Side-chain swaps in a nanobody against a PTS IIB component

How does a binder grip a surface where exposed backbone groups, which need hydrogen-bond partners, lie among nonpolar and charged side chains? That is the problem posed by this site on the lactose/cellobiose-specific IIB component of a phosphotransferase system (PTS), where helices and loops surround a short strand. All structures and binding effects here are computed estimates that only experiments could confirm.

The target sequence: MAKTTIMLACAAGMSTSLLVTKMQAAADEKGLDTEIFAVPAPEVDDILSEKKVDVLLLGPQVRYLLDQFTEKLAQKNIPVGVIPMVDYGMMNGSKVLALAEELIGG

The starting nanobody: EVQLVESGGGLVQPGGSLRLSCAASGRTDNILRMAWYRQAPGKGRELVAGIFSSGSTDYADSVKGRFTISRDNAKNTLYLQMNSLRPEDTAVYYCVANRLIYYEYDDRPYGSGLYWGQGTLVTVSS

Predicted structure:
Amino acid sequence: MAKTTIMLACAAGMSTSLLVTKMQAAADEKGLDTEIFAVPAPEVDDILSEKKVDVLLLGPQVRYLLDQFTEKLAQKNIPVGVIPMVDYGMMNGSKVLALAEELIGG
Amino acid sequence: EVQLVESGGGLVQPGGSLRLSCAASGRTDNILRMAWYRQAPGKGRELVAGIFSSGSTDYADSVKGRFTISRDNAKNTLYLQMNSLRPEDTAVYYCVANRLIYYEYDDRPYGSGLYWGQGTLVTVSS
Repeated sequence: MAKTTIMLACAAGMSTSLLVTKMQAAADEKGLDTEIFAVPAPEVDDILSEKKVDVLLLGPQVRYLLDQFTEKLAQKNIPVGVIPMVDYGMMNGSKVLALAEELIGG
Repeated sequence: EVQLVESGGGLVQPGGSLRLSCAASGRTDNILRMAWYRQAPGKGRELVAGIFSSGSTDYADSVKGRFTISRDNAKNTLYLQMNSLRPEDTAVYYCVANRLIYYEYDDRPYGSGLYWGQGTLVTVSS
């Protein structure tokens, strides 16, 4: 039905392209119409000003930003969550996608 | 964790009024914001109004001046007073709460998540 947009925030210089690819594969297998992408954490505010985002996932290396983003994104009713280190390290796209779905309310 | 039950929807003529209620139960502590969304036939879900735990409110441009969001903390109930209703206000109205989420064995939150009601239908028609 409606397109769901999932944004990941990562530490500067970190690549999450493989995790995003695996998340997209899991979404496709479930028949979900989902846009998934990652940006460096400093770019999050700019992206949110330009683009509809339904959930923000923080890489474990930027967990320290959780409180400020949770408070800020509550204004837009955008949930925020920290990717568990084990799922991030193992590139477990299915579990990271499930976290996003849980936070959105489902 | 949080259950939300909307009520107050129905059929109303243009220019009329309705008051929606959303009763929250379960884990109602640590709610950051509650809001009303609506979904018209064939359209996506859109924000109508929100209220923060601080009491600060915000509204979609299309409803400013006609709708009022409010919250009764003693009753854990969110309200939406809808005045001067128009046919384009016809939609299913959803209550949503944005609440902090914790791991089972940890007193620190790992994020926040949304809890949605099942919706109440508002039809504005002659």

Residues are numbered sequentially along each chain, not by an antibody scheme. At the start, the binder's CDR3 loop pairs with the backbone of target Val80, Val82 and Leu103, while CDR1 and CDR2 meet target Ala74 and Gln75. Each step ranks one swap against the baseline, the best design so far.

Does p.Arg33Leu in CDR1 disrupt the binder's association with the target? Yes, predicted association is severely disrupted. Binder Arg33 hydrogen-bonds to the backbone of target Ala74 and Gln75 and rests against Gln75. The leucine variant cannot be placed reliably, perhaps because a hydrocarbon side chain cannot supply such bonds. Arginine stays.

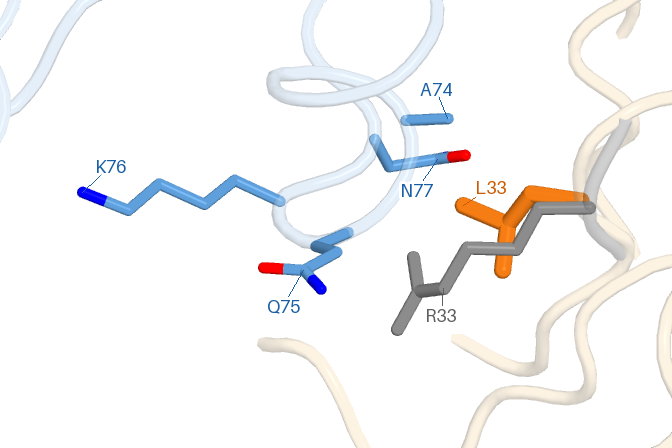
The p.Arg33Leu variant is laid onto the earlier design's pose, with the old side chain gray, the new one orange and target Ala74 to Asn77 blue. These views use one predicted model apiece and draw its polar contacts as dashes; the text counts only contacts that most of the models share.

Should I expect p.Tyr110Ser in CDR3 to boost binding? No, expect essentially no change. Binder Tyr110 makes a main-chain hydrogen bond with target Val82, whereas serine only grazes target Leu66 and Val80 to Val82. Binder Arg33 loses its bond to target Gln75, but binder Arg108 and Trp116 gain contact with target Arg63 and Gly105, respectively. The ring seems dispensable, though the baseline keeps it.

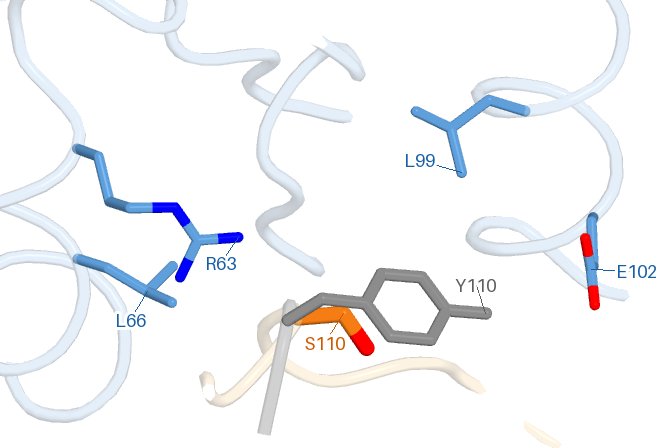
The p.Tyr110Ser swap is shown with target Arg63, Leu66, Leu99 and Glu102.

Does p.Leu114Tyr in CDR3 make this binder stickier to the target? No, it is predicted to be far less sticky. Binder Leu114 nestles against target Asn77, Pro79 and Ile104, and its backbone bonds to that of target Leu103. Tyrosine yields no dependable model of the complex, possibly because its ring is too bulky here. Leucine stays.

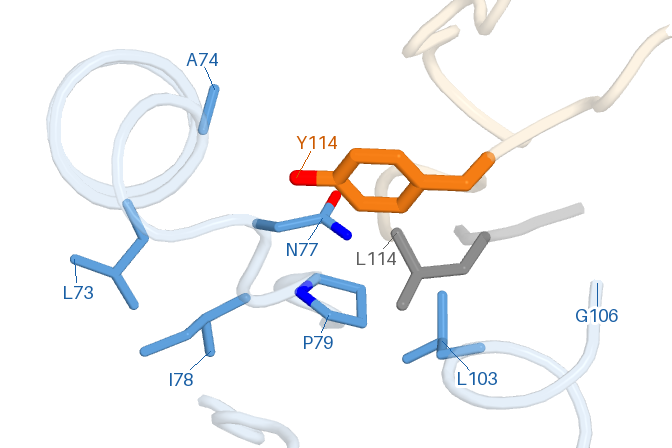
The p.Leu114Tyr swap is shown with target Asn77, Pro79 and Leu103.

What does p.Asn98Arg in CDR3 do to binding? It greatly weakens predicted binding. Binder Asn98 just brushes target Ala74, Asn77 and Ile78, and with arginine the binder's placement becomes uncertain. A long, charged side chain probably suits this partly nonpolar patch poorly. The swap is dropped.

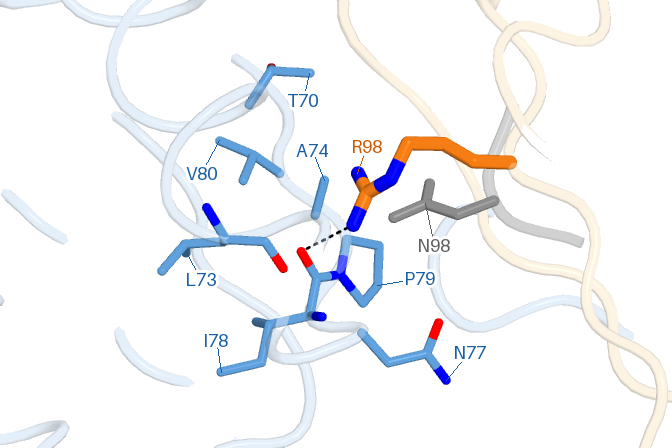
The p.Asn98Arg swap appears beside target Ala74 and Asn77 to Val80.

Is binding impaired by p.Phe52Trp in CDR2? Yes, modelled binding is badly impaired. Binder Phe52 lies against target Ala74 and Gln75. The tryptophan variant has no trustworthy pose, so crowding of the helix by its larger ring is only a guess. Phenylalanine remains.

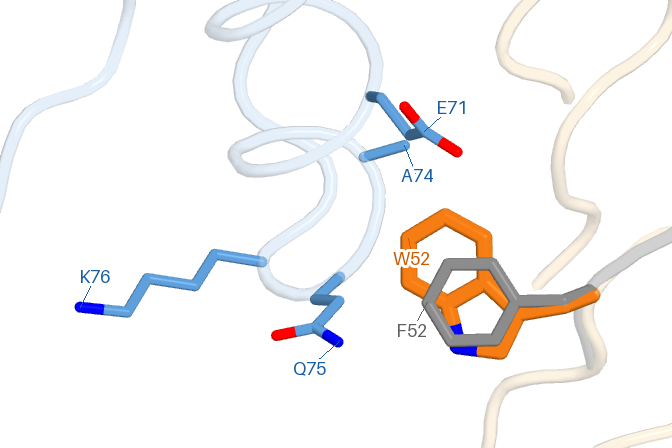
The p.Phe52Trp variant is laid onto the earlier design's pose beside target Glu71, Ala74, Gln75 and Lys76.

Does p.Ser112Thr in CDR3 disrupt association? No, association is predicted to be promoted. Both residues bond to the backbone of target Val80 through their main chain and their hydroxyl. Threonine also reaches target Thr70, and binder Trp116 gains contact with target Gly105. The extra methyl group plausibly adds packing and favors an extended backbone without sacrificing the hydroxyl. Thr112 enters the baseline.

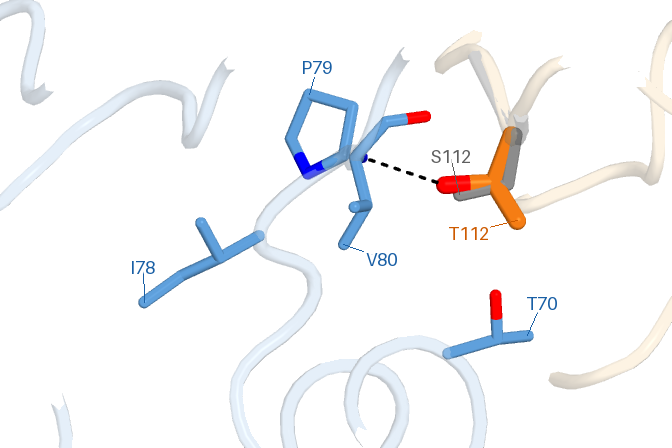
The p.Ser112Thr swap is shown with target Thr70 and Ile78 to Val80.

Should I expect p.Asn98Leu to boost binding? Yes, a boost is predicted. Where binder Asn98 only skims target Ala74 and Asn77, leucine settles against target Ala74 and Pro79. Matching these nonpolar residues with a nonpolar side chain probably explains the gain, which comes even though binder Thr112 loses contact with target Thr70. Leu98 is carried forward.

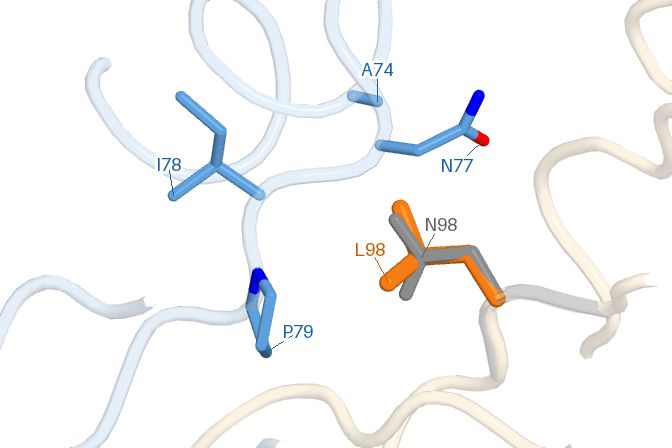
The p.Asn98Leu swap appears beside target Ala74, Asn77, Ile78 and Pro79.

Does p.Leu98Ile make the binder stickier? No, it is computed to be less sticky. Isoleucine trades leucine's contacts with target Ala74 and Pro79 for target Asn77, which binder Leu114 stops touching. The two side chains are the same size, so the position of the branch seems to matter. Leucine stays.

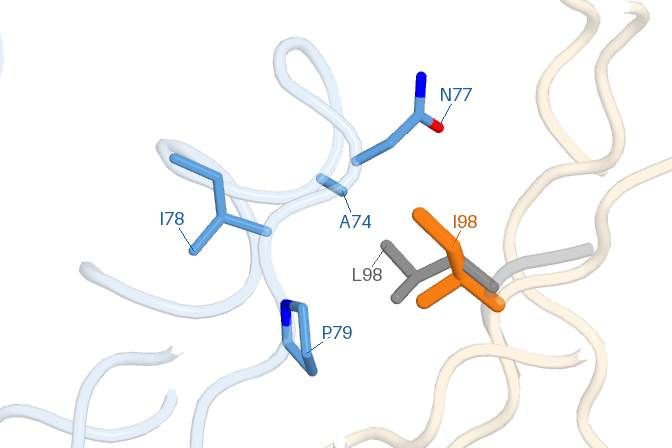
The p.Leu98Ile swap is shown with target Ala74, Asn77, Ile78 and Pro79.

What does p.Thr112Leu do to binding? It weakens modelled binding. Leucine touches target Thr70, Ala74 and Val80 and keeps the main-chain bond, but has no hydroxyl to offer Val80. Binder Leu98 shifts from target Pro79 to Asn77, binder Leu114 leaves that asparagine, and binder Arg33 loses its bond to target Gln75. The added packing apparently cannot repay these losses, and threonine remains.

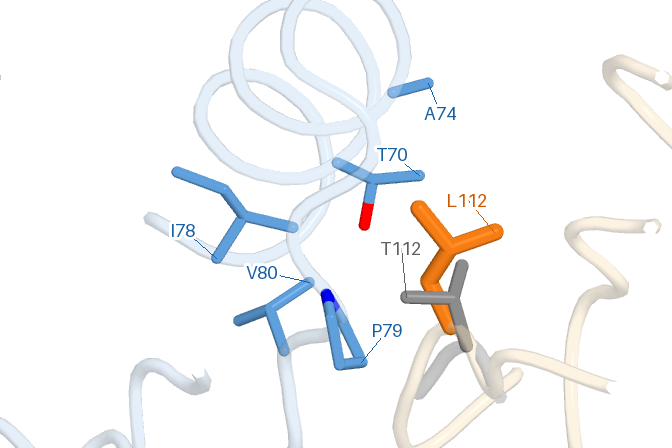
The p.Thr112Leu swap appears beside target Thr70, Ala74 and Val80.

Is binding impaired by p.Gly113Phe in CDR3? Yes, it is predicted to be severely impaired. Binder Gly113 hardly meets target Pro79 and Leu103. Phenylalanine lies against target Glu102 and Leu103, while binder Leu114 loses contact with target Asn77. The ring may shield the glutamate from water without offering a polar partner, though the contacts alone do not explain so large a drop. The baseline is unchanged.

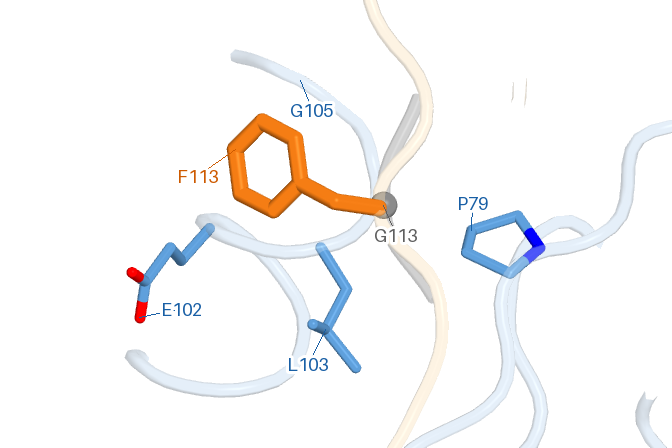
The p.Gly113Phe swap is shown with target Pro79, Glu102, Leu103 and Gly105.

Does p.Gly113Arg disrupt association? No, computed association is promoted. In place of glycine's glancing contacts, arginine rests on target Glu102 and Leu103, hydrogen-bonds to the glutamate's backbone and forms a salt bridge with its side chain. Phenylalanine reaches the same residues, so a flexible chain with a positive tip likely makes the difference. Arg113 joins Leu98 and Thr112 in the baseline.

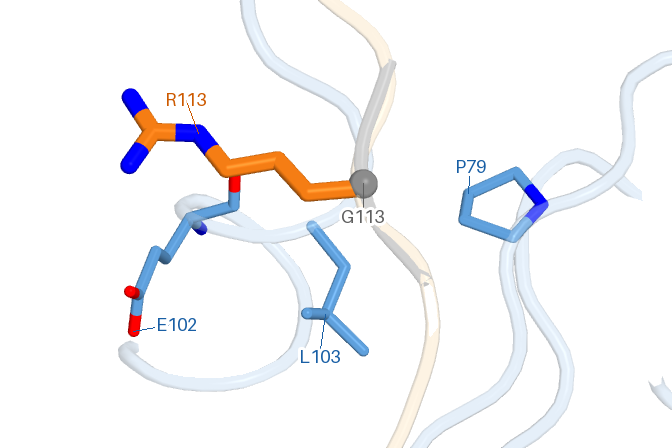
The p.Gly113Arg swap appears beside target Pro79, Glu102 and Leu103.

Should I expect p.Arg33Asn to boost binding? No, expect it to stay about the same. In this baseline, binder Arg33 bonds to target Asn77 as well as the backbone of Ala74 and Gln75. Asparagine keeps only the Ala74 bond and sits against that residue, while binder Tyr37 and Leu114 lose their hold on target Asn77. Given leucine's earlier result, a hydrogen bond to target Ala74 may be what counts. Arginine is retained.

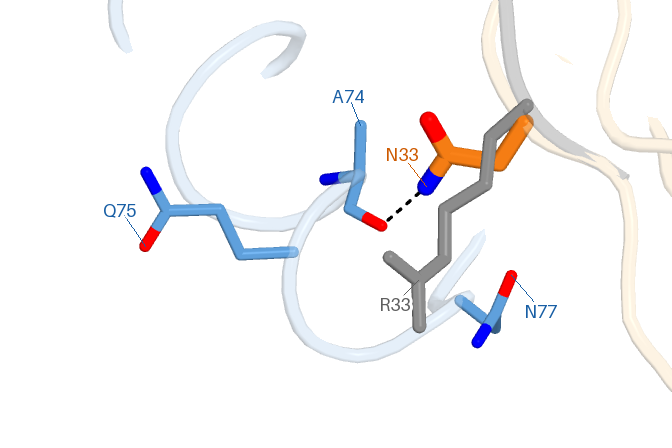
The p.Arg33Asn swap is shown with target Ala74, Gln75 and Asn77.

Does p.Leu98Phe make the binder stickier? No, less sticky is the prediction. The ring keeps leucine's contacts with target Ala74 and Pro79 and adds Asn77 and Ile78. Binder Tyr110 also gains a hydrogen bond to target Glu102, and binder Thr112 touches target Thr70 again. These gains do not explain the decline, although the fit could be strained. Leucine stays.

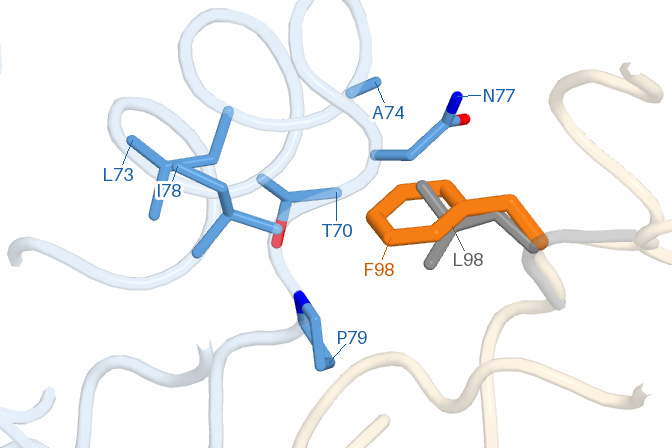
The p.Leu98Phe swap appears beside target Thr70, Ala74 and Asn77 to Pro79.

What does p.Leu114Phe do to binding? It weakens predicted binding. Phenylalanine adds target Ala74 and Ile78 to leucine's contacts with Asn77 and Pro79, but loses the backbone bond to target Leu103. Binder Arg33 lets go of target Ala74 and Asn77, while binder Tyr37, Leu47 and Asp58 pick up target Gln75. This suggests that a ring here shifts the whole binder, which would also fit the tyrosine result. The swap is dropped.

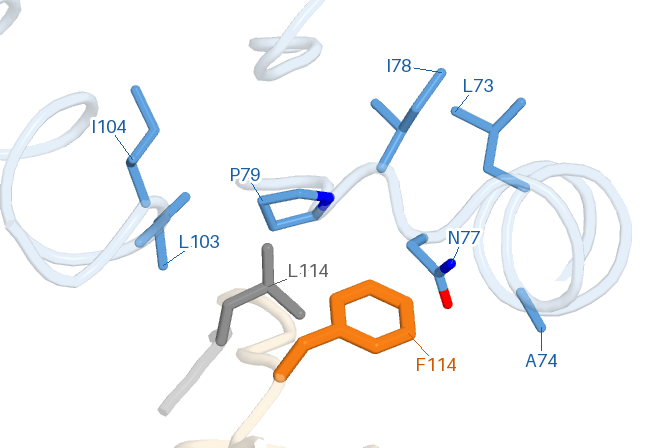
The p.Leu114Phe swap is shown with target Ala74, Asn77 to Pro79 and Leu103.

Is binding impaired by p.Leu98Ile now that the binder carries Arg113? Yes, modelled binding is again impaired. Isoleucine keeps target Ala74 this time but still exchanges Pro79 for Asn77. Binder Leu114 loses target Asn77, and binder Trp116 loses its bond to target Ile104 and its contact with Gly105. Leucine, which seems better shaped to reach the proline, remains.

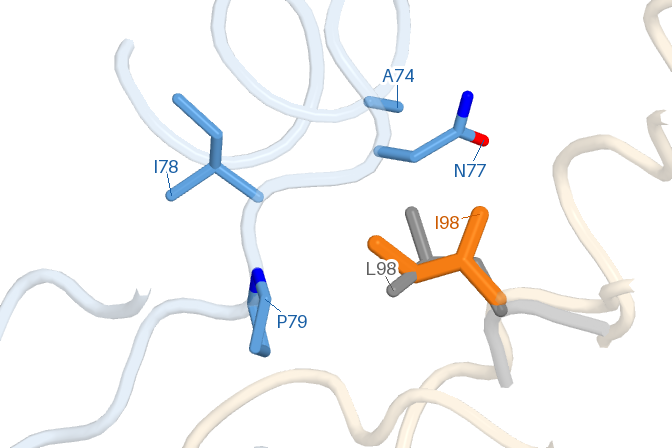
The p.Leu98Ile swap appears beside target Ala74 and Asn77 to Pro79.

Does p.Arg113Lys disrupt association? No, predicted association is essentially unaffected. Lysine still lies against target Glu102 and Leu103, but lacks arginine's salt bridge and hydrogen bond. Those particular bonds therefore seem optional, and a flexible, positive side chain near the glutamate may suffice. The baseline keeps arginine.

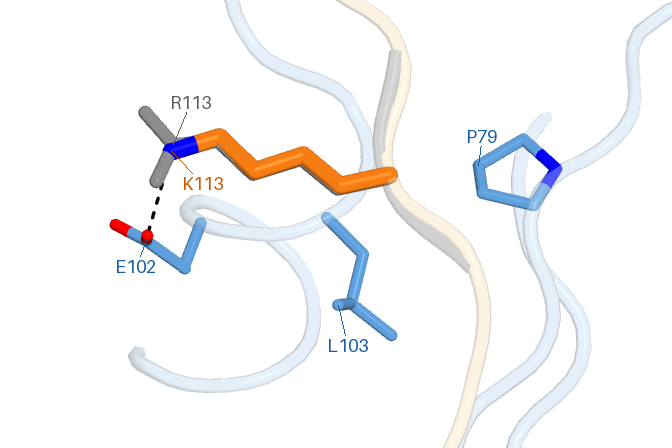
The p.Arg113Lys swap is shown with target Pro79, Glu102 and Leu103.

The best design overall is p.Asn98Leu + p.Ser112Thr + p.Gly113Arg. It ranks far above the start in predicted binding, and its interface is modelled with confidence.

Its sequence: EVQLVESGGGLVQPGGSLRLSCAASGRTDNILRMAWYRQAPGKGRELVAGIFSSGSTDYADSVKGRFTISRDNAKNTLYLQMNSLRPEDTAVYYCVALRLIYYEYDDRPYGTRLYWGQGTLVTVSS

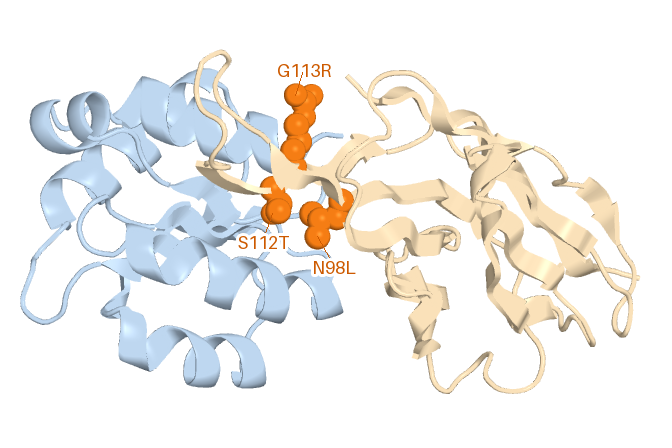
The whole final complex is shown with the target pale blue, the binder pale orange and the side chains that differ from the start as orange spheres.

For this target, the predictions favor a CDR3 that pairs with exposed backbone, with binder positions 110, 112 and 114 meeting target Val82, Val80 and Leu103, respectively. In the binder, they prefer threonine at 112 and leucine at both 98 and 114, beside target Pro79. Binder position 113 does best with arginine or lysine facing target Glu102, while position 110 tolerates serine. Outside CDR3, they favor a hydrogen-bond donor, arginine or asparagine, at binder position 33 and phenylalanine at 52, both beside target Ala74. Binder framework residues Tyr37, Arg45 and Trp116 add hydrogen bonds, though no swap tests them.

In the binder, the predictions argue against leucine at 33 or 112, tryptophan at 52, phenylalanine at 113, phenylalanine or tyrosine at 114, and arginine, isoleucine or phenylalanine at 98. Matching the local shape and polarity appears to matter more than touching more of the target.